The site on this bacterial four-helix bundle protein poses a mixed chemical problem: a binder has to cover a short, largely hydrophobic loop while accommodating charged side chains on the helices around it.

Target sequence: MRDFRSLDVWRKSHALTLQIHRLTEAFPKAESAGLGGTMRRWSANMTMKIAEACGRDTPFDYVASLRQSRGFATELEYQLLLARDLTFLVEGSYDPIQNDLVEVRKMLTGLIRSQAV

Starting antibody Fv: VH: DVQLQESGPSLVKPSQTLSLTCSVTGDSITRGDWSWIRKFPGNRLEYMGYVNYIGNTYYNPSLKSRISITRDTSKNQYYLDLNSVTTEDTATYYCANLYRGYWGQGTLVTVSA VL: DIVLTQSPATLSVTPGNSVSLSCRASQSILSLLHWYQQKSHESPRLLIKAATTLMSGIPSRFSGSGSGTDFTLSINSVETEDFGMYFCQQSYIYPITFGGGTKLEIK

Predicted complex (target, then binder):
């Protein structure tokens, strides 16, 4: 059985999830429960779908879970931009998280494509 | 070459509004975040707030009921209004783009009867 | 609010010697800590961005290290133009906060 803890994409995704939880604690109270809560759930789901993929029985199901993870990563990318534009995040916080999230999305894309060969 | 310059009165009476202008040359205020910071006697720095690249604002909660930051993109200027000032608002006020490291010279504003 | 504690408050050094300035955060701020120099009657000057990234035009004798809660600014072979105030600033969580500063002065 594949150990999800051994995947670089999981490690980076998990670190992002922790960062998102910390950053969204500082949002205005209503936004922390709203957009902040959505961001926390999406980042956790992105990471959970990578772990789920490692428990799948077939290559098809493995890829399906990774595609779901990439879907959450893409939606989270928009949620980060929205938080930036609404001034819940400064540029100095937004840029590092955004760059790491793009890398996770690229890693997921590479893993998905490697299964099509 | 980016330059920021604060302008406005150096003396304001208690209960009045402190109004400052930051004039920016060498970059557009429609790029990045443009902040106001103040330095109290005794070297304590306080972040006051900013206007972002699309015109939205954030204010430090300690100042939220009293502070307003606005901009005029045609003049490439942004502004600070601080209402109901007291002697505790005496400080050197800076405009800055913190992420890019741009700061103005600072302007001392004294609040005194 | 994140409290940034700088130590020492004052550091006396003979030019040519090396020094280290400390900034400690009250909670993890990842690597989102920045270092400034401010000389008398001048505006702050950004030296180091994101704990370790030396800004263009800053002498290589300046370096930054640390992550999480403990951060250090190092100056190898201090020169006379380096004397002044140094402060740290975090950009991790609103409101942005600054340290109380370290005064670097000639011994």
């Amino acid at each position: 059985m594949r150990d999800f803890r051994s995947l670089d994409v999981w490690r980076k995704s998990h670190a992002l999830t922790l960062q998102i939880h910390r950053l969204t604690e500082a949002f205005p109270k209503a936004e922390s429960a709203g957009l902040g809560g959505t961001m926390r759930r999406w980042s956790a789901n992105m990471t959970m779908k990578i772990a789920e993929a490692c428990g799948r029985d077939t290559p098809f199901d493995y890829v399906a879970s990774l595609r779901q993870s990439r879907g959450f990563a893409t939606e989270l990318e928009y949620q980060l931009l929205l938080a930036r534009d609404l001034t819940f995040l400064v540029e100095g916080s937004y840029d590092p998280i955004q760059n790491d999230l793009v890398e996770v999305r690229k890693m997921l894309t590479g893993l998905i494509r490697s299964q099509a060969v | 070459d980016v330059q920021l310059q604060e302008s406005g009165p150096s003396l304001v009476k208690p209960s009045q509004t402190l109004s400052l202008t930051c004039s920016v040359t060498g970059d557009s205020i429609t790029r990045g975040d443009w902040s106001w910071i103040r330095k109290f006697p005794g070297n304590r720095l306080e972040y006051m707030g900013y206007v972002n690249y699309i015109g939205n604002t954030y204010y430090n909660p300690s100042l939220k009921s009293r502070i307003s930051i606005t901009r005029d993109t045609s003049k490439n200027q942004y502004y600070l209004d601080l209402n109901s000032v007291t002697t505790e608002d005496t400080a050197t006020y800076y405009c800055a783009n913190l992420y890019r490291g741009y700061w103005g010279q600072g302007t001392l504003v004294t609040v005194s009867a | 609010d994140i409290v940034l504690t700088q130590s020492p408050a004052t550091l006396s050094v003979t030019p040519g010697n090396s020094v280290s300035l400390s900034c400690r955060a009250s909670q993890s701020i990842l690597s989102l800590l920045h270092w400034y120099q401010q000389k008398s009657h001048e505006s702050p000057r950004l030296l180091i961005k994101a704990a370790t990234t030396l800004m263009s035009g800053i002498p290589s004798r300046f370096s930054g290290s640390g992550s999480g809660t403990d951060f250090t600014l190092s100056i190898n072979s201090v020169e006379t133009e380096d004397f002044g105030m140094y402060f740290c600033q975090q950009s991790y969580i609103y409101p942005i906060t600054f340290g109380g500063g370290t005064k670097l002065e000639i011994k």

Residues are numbered sequentially along each chain, not by an antibody convention. All structures and outcomes here were computed, not measured.

The first design carried heavy-chain G32E, in CDR-H1, where glycine had only grazed target Glu91. The mutation was predicted to help binding, and the design became the current lead. The glutamate made no lasting target contact, so any benefit was probably indirect.

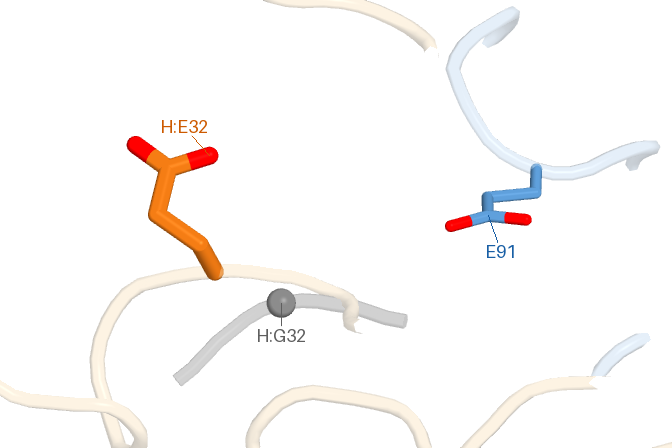
Heavy-chain G32E near target Glu91, with the old side chain in gray, the new one in orange and target residues in blue. These views use one predicted model apiece and draw its polar contacts as dashes; the text follows the consensus of the predictions, so the two can differ.

The next design combined light-chain L30G, T53N and S91E. Leu30 had rested against target Arg22, Thr53 had no steady contact, and the backbone of Ser91, in CDR-L3, had hydrogen-bonded to target Ser93. Predicted binding was stronger than in the current lead, and all three were carried forward. Gly30 and Asn53 stayed clear of the target, while the new glutamate lay against target Val90 and Gly92 and hydrogen-bonded to the Gly92 backbone. Target Glu91 traded heavy-chain Ser35, Tyr47 and Tyr50 for heavy-chain Tyr99. This design alone could not apportion the credit.

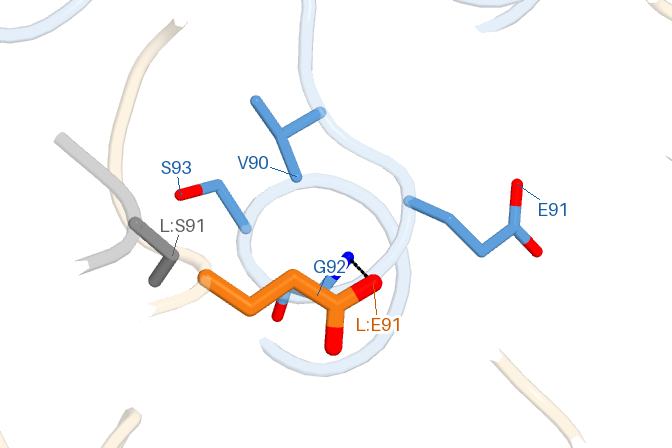
Light-chain S91E with target Val90, Glu91, Gly92 and Ser93.

Heavy-chain R31D and light-chain I29V changed two CDR1 residues that had no steady hold on the target. Against the current lead, the pair was modelled as weaker and was dropped. Neither replacement engaged the target, leaving the loss unexplained.

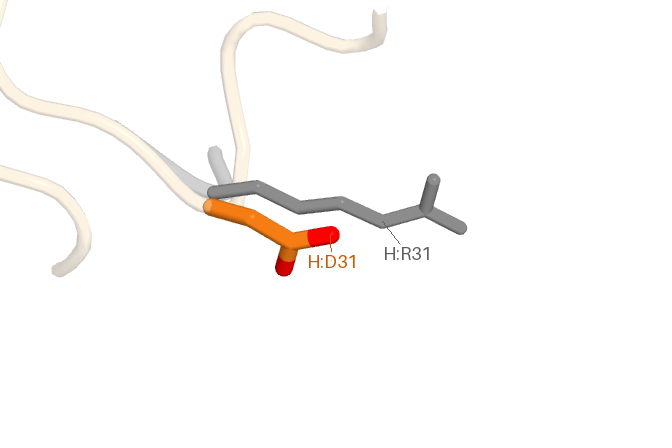
Heavy-chain R31D, with no target residue close enough to draw.

Light-chain E91S reverted the glutamate that contacted target Val90 and Gly92. Predicted binding deteriorated. Serine only skimmed target Val90 and Ser93, and target Glu91 returned to its earlier heavy-chain partners. This isolated the glutamate's contribution, which probably came from reaching the Gly92 backbone, so it stayed.

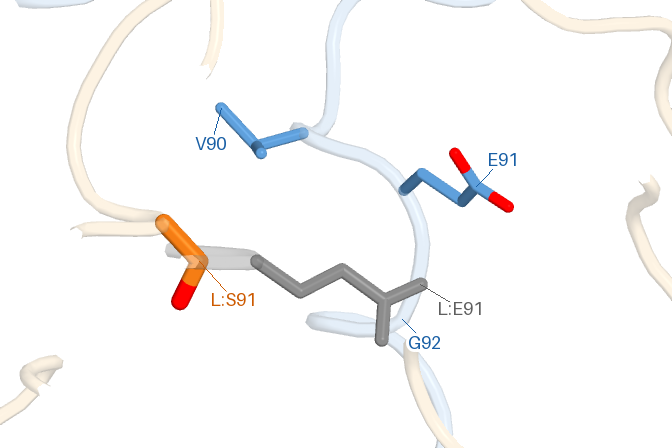
Light-chain E91S with target Val90, Glu91 and Gly92.

Heavy-chain T57G and Y99F came next. The Thr57 backbone in CDR-H2 had hydrogen-bonded to target Thr87, while Tyr99 in CDR-H3 had leaned on target Glu91 and hydrogen-bonded to Asp95. The pair was predicted to hurt binding badly, and no reliable complex emerged. Glycine may have loosened CDR-H2, and phenylalanine offered an acidic patch no polar group, but the effects could not be separated.

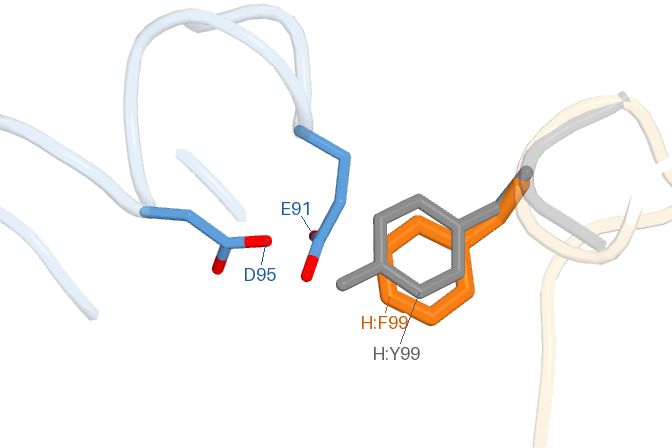
Heavy-chain Y99F, laid onto the earlier design's pose, with target Glu91 and Asp95.

Another design joined heavy-chain Y99N to light-chain E91D and Y92G. Besides the tyrosine facing target Glu91 and Asp95 and the glutamate at target Gly92, it replaced light-chain Tyr92, which covered target Leu23 and hydrogen-bonded through its backbone to Ser93. Predicted binding was far weaker than in the current lead. The antibody could not be placed with confidence, plausibly because three contacting side chains had shrunk at once.

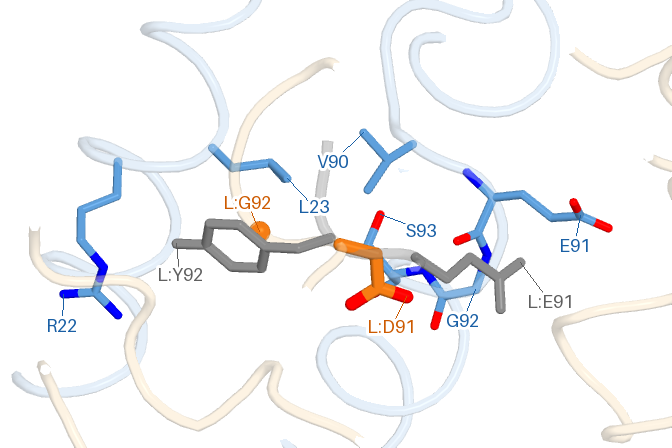
Light-chain E91D and Y92G with target Arg22, Leu23 and Val90 through Ser93.

Heavy-chain Y99R changed only the tyrosine beside target Glu91 and Asp95. It was modelled as stronger and became the current lead. Arginine kept the contact with target Glu91 but not the hydrogen bond to Asp95, and light-chain Ile96 settled against target Val90. No salt bridge appeared, though a positive charge probably suited this acidic neighbourhood.

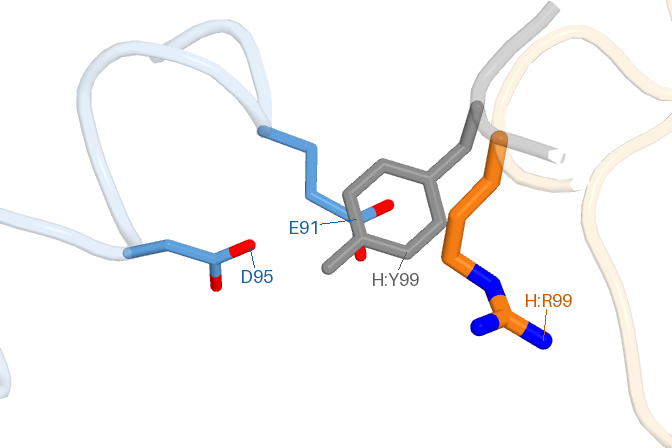
Heavy-chain Y99R with target Glu91 and Asp95.

Light-chain Y92H put a smaller, more polar ring in place of the tyrosine over target Leu23. Predicted binding deteriorated sharply. The backbone hydrogen bond to target Ser93 survived but the Leu23 contact did not, suggesting that the tyrosine's value lay in covering that hydrophobic side chain.

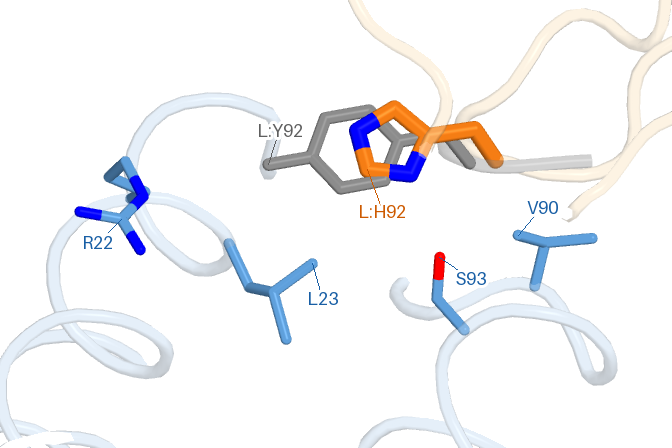
Light-chain Y92H with target Arg22, Leu23, Val90 and Ser93.

Light-chain E91K and Y92I altered the neighbours that held target Gly92 and Leu23, respectively. Together they were predicted to hurt binding severely, with no dependable binding mode. The charge reversal, the loss of the aromatic ring, or both could have been responsible.

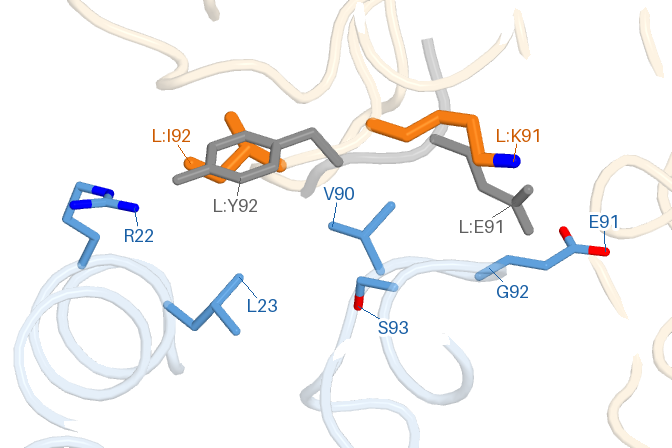
Light-chain E91K and Y92I with target Arg22, Leu23 and Val90 through Ser93.

Heavy-chain Y53E was paired with light-chain E91T. Tyr53, in CDR-H2, had rested on target Asp85 and hydrogen-bonded to it, and the light-chain glutamate had met target Val90 and Gly92. Computed binding was much weaker than in the current lead, and the placement was uncertain. A carboxylate beside Asp85 would likely be repelled, and threonine may have been too short to reach Gly92.

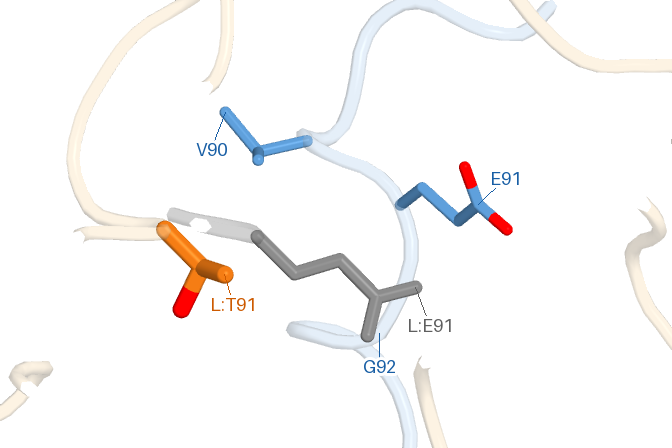
Light-chain E91T with target Val90, Glu91 and Gly92.

Light-chain E91S and Y94R replaced the glutamate at target Gly92 and the CDR-L3 tyrosine lying along target Thr87, Phe88 and Val90. The design was modelled as weaker than the current lead. Arginine kept the Val90 contact, hydrogen-bonded to the target's Thr87 and Leu89 backbones and formed a salt bridge with its Glu91. However, serine made only glancing contacts, and heavy-chain Tyr58 and Arg99 lost target Thr87 and Glu91, respectively. Since E91S had been unfavorable alone, the arginine's own effect remained unclear.

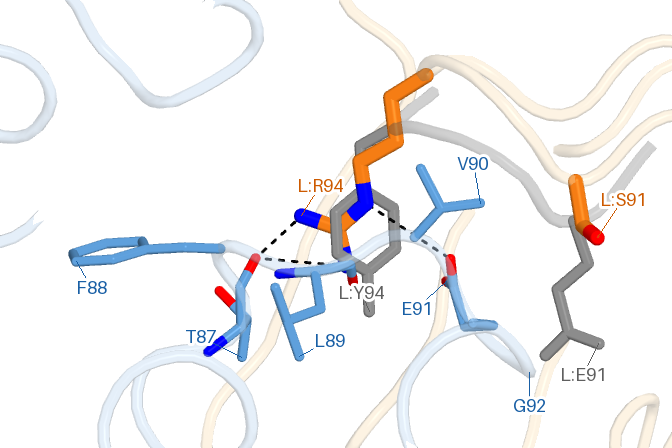
Light-chain Y94R and E91S with target Thr87 through Gly92.

Light-chain Y92Q and Y94H exchanged the tyrosines over target Leu23 and the Thr87 to Val90 loop. Predicted binding declined. Histidine lay along the loop and hydrogen-bonded to its backbone, but glutamine merely brushed Leu23 and nearby residues. Heavy-chain Tyr58 and Arg99 again lost their contacts. Poorer coverage of Leu23 was a plausible cause, though not an isolated one.

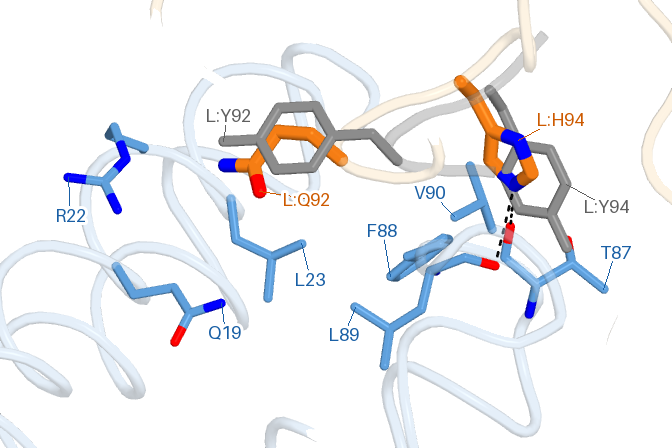
Light-chain Y94H and Y92Q with target Gln19, Arg22, Leu23 and Thr87 through Val90.

Heavy-chain R31D returned, this time with heavy-chain Y50L. Arg31 had no steady target contact, and Tyr50, in CDR-H2, had pressed against target Thr87. The pair was predicted to help binding and became the current lead. Asp31 made no contact and Leu50 only grazed Thr87, so no new interaction explained the gain. The smaller side chain may have left the target loop more room, but neither mutation was tested alone.

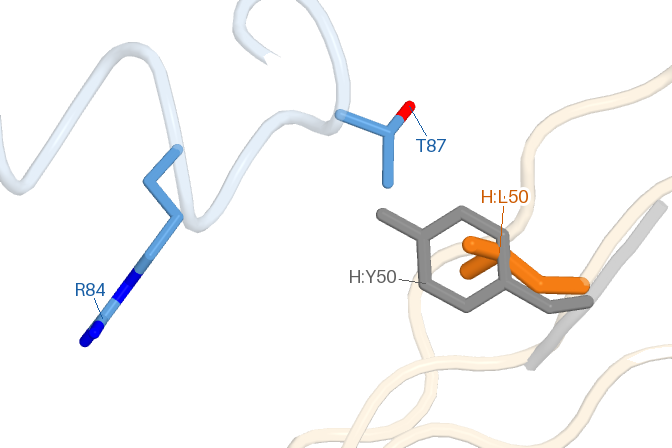
Heavy-chain Y50L with target Arg84 and Thr87.

Light-chain L32N and E91L removed a CDR-L1 leucine lying against target Gly92 and Ser93 and the glutamate bonded to the Gly92 backbone. Computed binding was weaker than in the current lead. Both replacements made only marginal contact. Leucine at position 91 could not supply a side-chain hydrogen bond, and asparagine probably covered the surface less well.

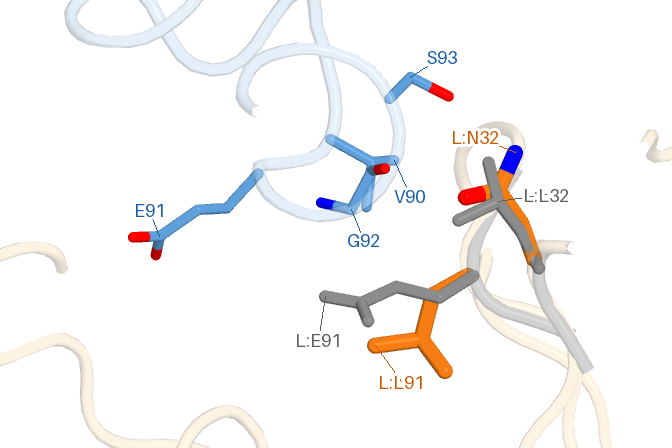
Light-chain E91L and L32N with target Val90, Glu91, Gly92 and Ser93.

Heavy-chain L50Y and light-chain E91S restored two starting residues, replacing the leucine near target Thr87 and the glutamate at target Gly92. The design was modelled as far weaker than the current lead. Tyr50 contacted target Thr87 and Glu91, and heavy-chain Ser35 and Tyr47 again hydrogen-bonded to that glutamate. Meanwhile, serine made little contact, heavy-chain Thr57 and Tyr58 lost Thr87, and light-chain Leu32 lost Gly92. The added bonds apparently did not make up for the looser fit elsewhere.

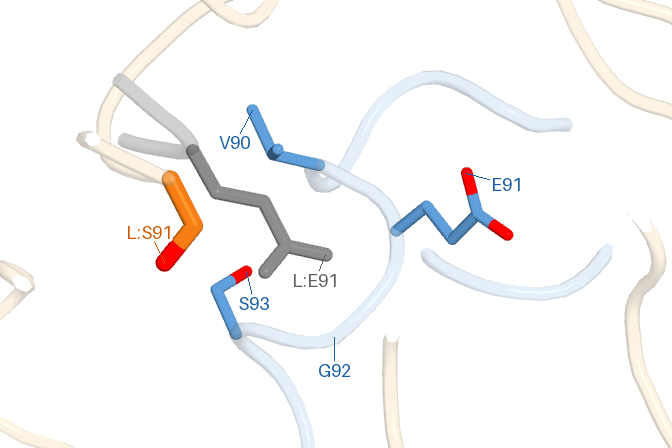
Light-chain E91S with target Val90, Glu91, Gly92 and Ser93.

Light-chain Y92A cut the tyrosine over target Leu23 down to a methyl group. Predicted binding deteriorated steeply. As with histidine, the backbone bond to target Ser93 persisted while the Leu23 contact vanished, and light-chain Tyr94 also lost target Phe88. The large ring probably both covered Leu23 and steadied CDR-L3.

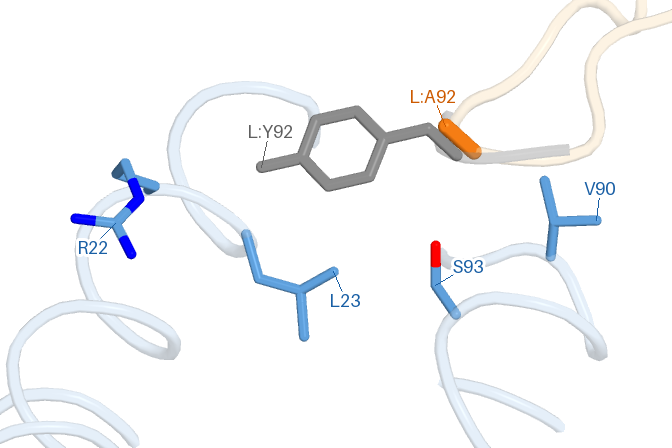
Light-chain Y92A with target Arg22, Leu23, Val90 and Ser93.

Light-chain Y94Q replaced the tyrosine spanning target Thr87, Phe88, Leu89 and Val90. It was predicted to hurt binding. Glutamine retained only Val90, suggesting that a narrow, flexible side chain covered the loop less well than a ring.

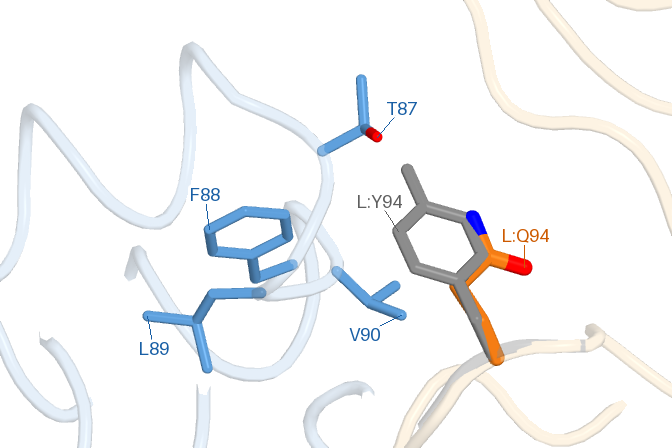
Light-chain Y94Q with target Thr87, Phe88, Leu89 and Val90.

The best design overall carried heavy-chain R31D, G32E, Y50L and Y99R with light-chain L30G, T53N and S91E. It was predicted to bind far better than the starting antibody, with a confidently modelled interface.

Final sequence: VH: DVQLQESGPSLVKPSQTLSLTCSVTGDSITDEDWSWIRKFPGNRLEYMGLVNYIGNTYYNPSLKSRISITRDTSKNQYYLDLNSVTTEDTATYYCANLRRGYWGQGTLVTVSA VL: DIVLTQSPATLSVTPGNSVSLSCRASQSIGSLLHWYQQKSHESPRLLIKAATNLMSGIPSRFSGSGSGTDFTLSINSVETEDFGMYFCQQEYIYPITFGGGTKLEIK

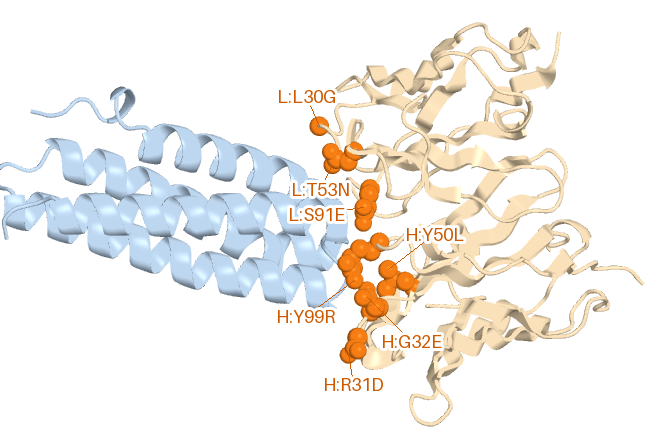
The whole final complex, with the target in pale blue, the antibody in pale orange and side chains that differ from the start as orange spheres.

The predictions favor an interface built around CDR-L3: light-chain glutamate at 91 to reach the target's Gly92 backbone, tyrosine at 92 to cover target Leu23, and a broad side chain such as tyrosine at 94 along the target loop. Light-chain Leu32, Ile93 and Ile96 added hydrophobic contact with target Gly92 and Ser93, Ala26, and Val90, respectively, although their individual worth was not tested.

On the heavy chain, the predictions favor arginine at 99 beside target Glu91, glutamate at 32 and, less certainly, leucine at 50 together with aspartate at 31. CDR-H2 residues Asn52, Tyr53, Ile54 and Asn56 held target Asp85, while Thr57 and Tyr58 held Thr87. The predictions argue against shrinking light-chain residues 91, 92 or 94. They also suggest caution with an acid facing target Asp85 or glycine at heavy-chain 57, both tried only in combination. Extra hydrogen bonds to target Glu91 from heavy-chain Ser35 and Tyr47 repeatedly appeared in designs predicted to be weaker, so they are a poor reason to give up the fit along the loop.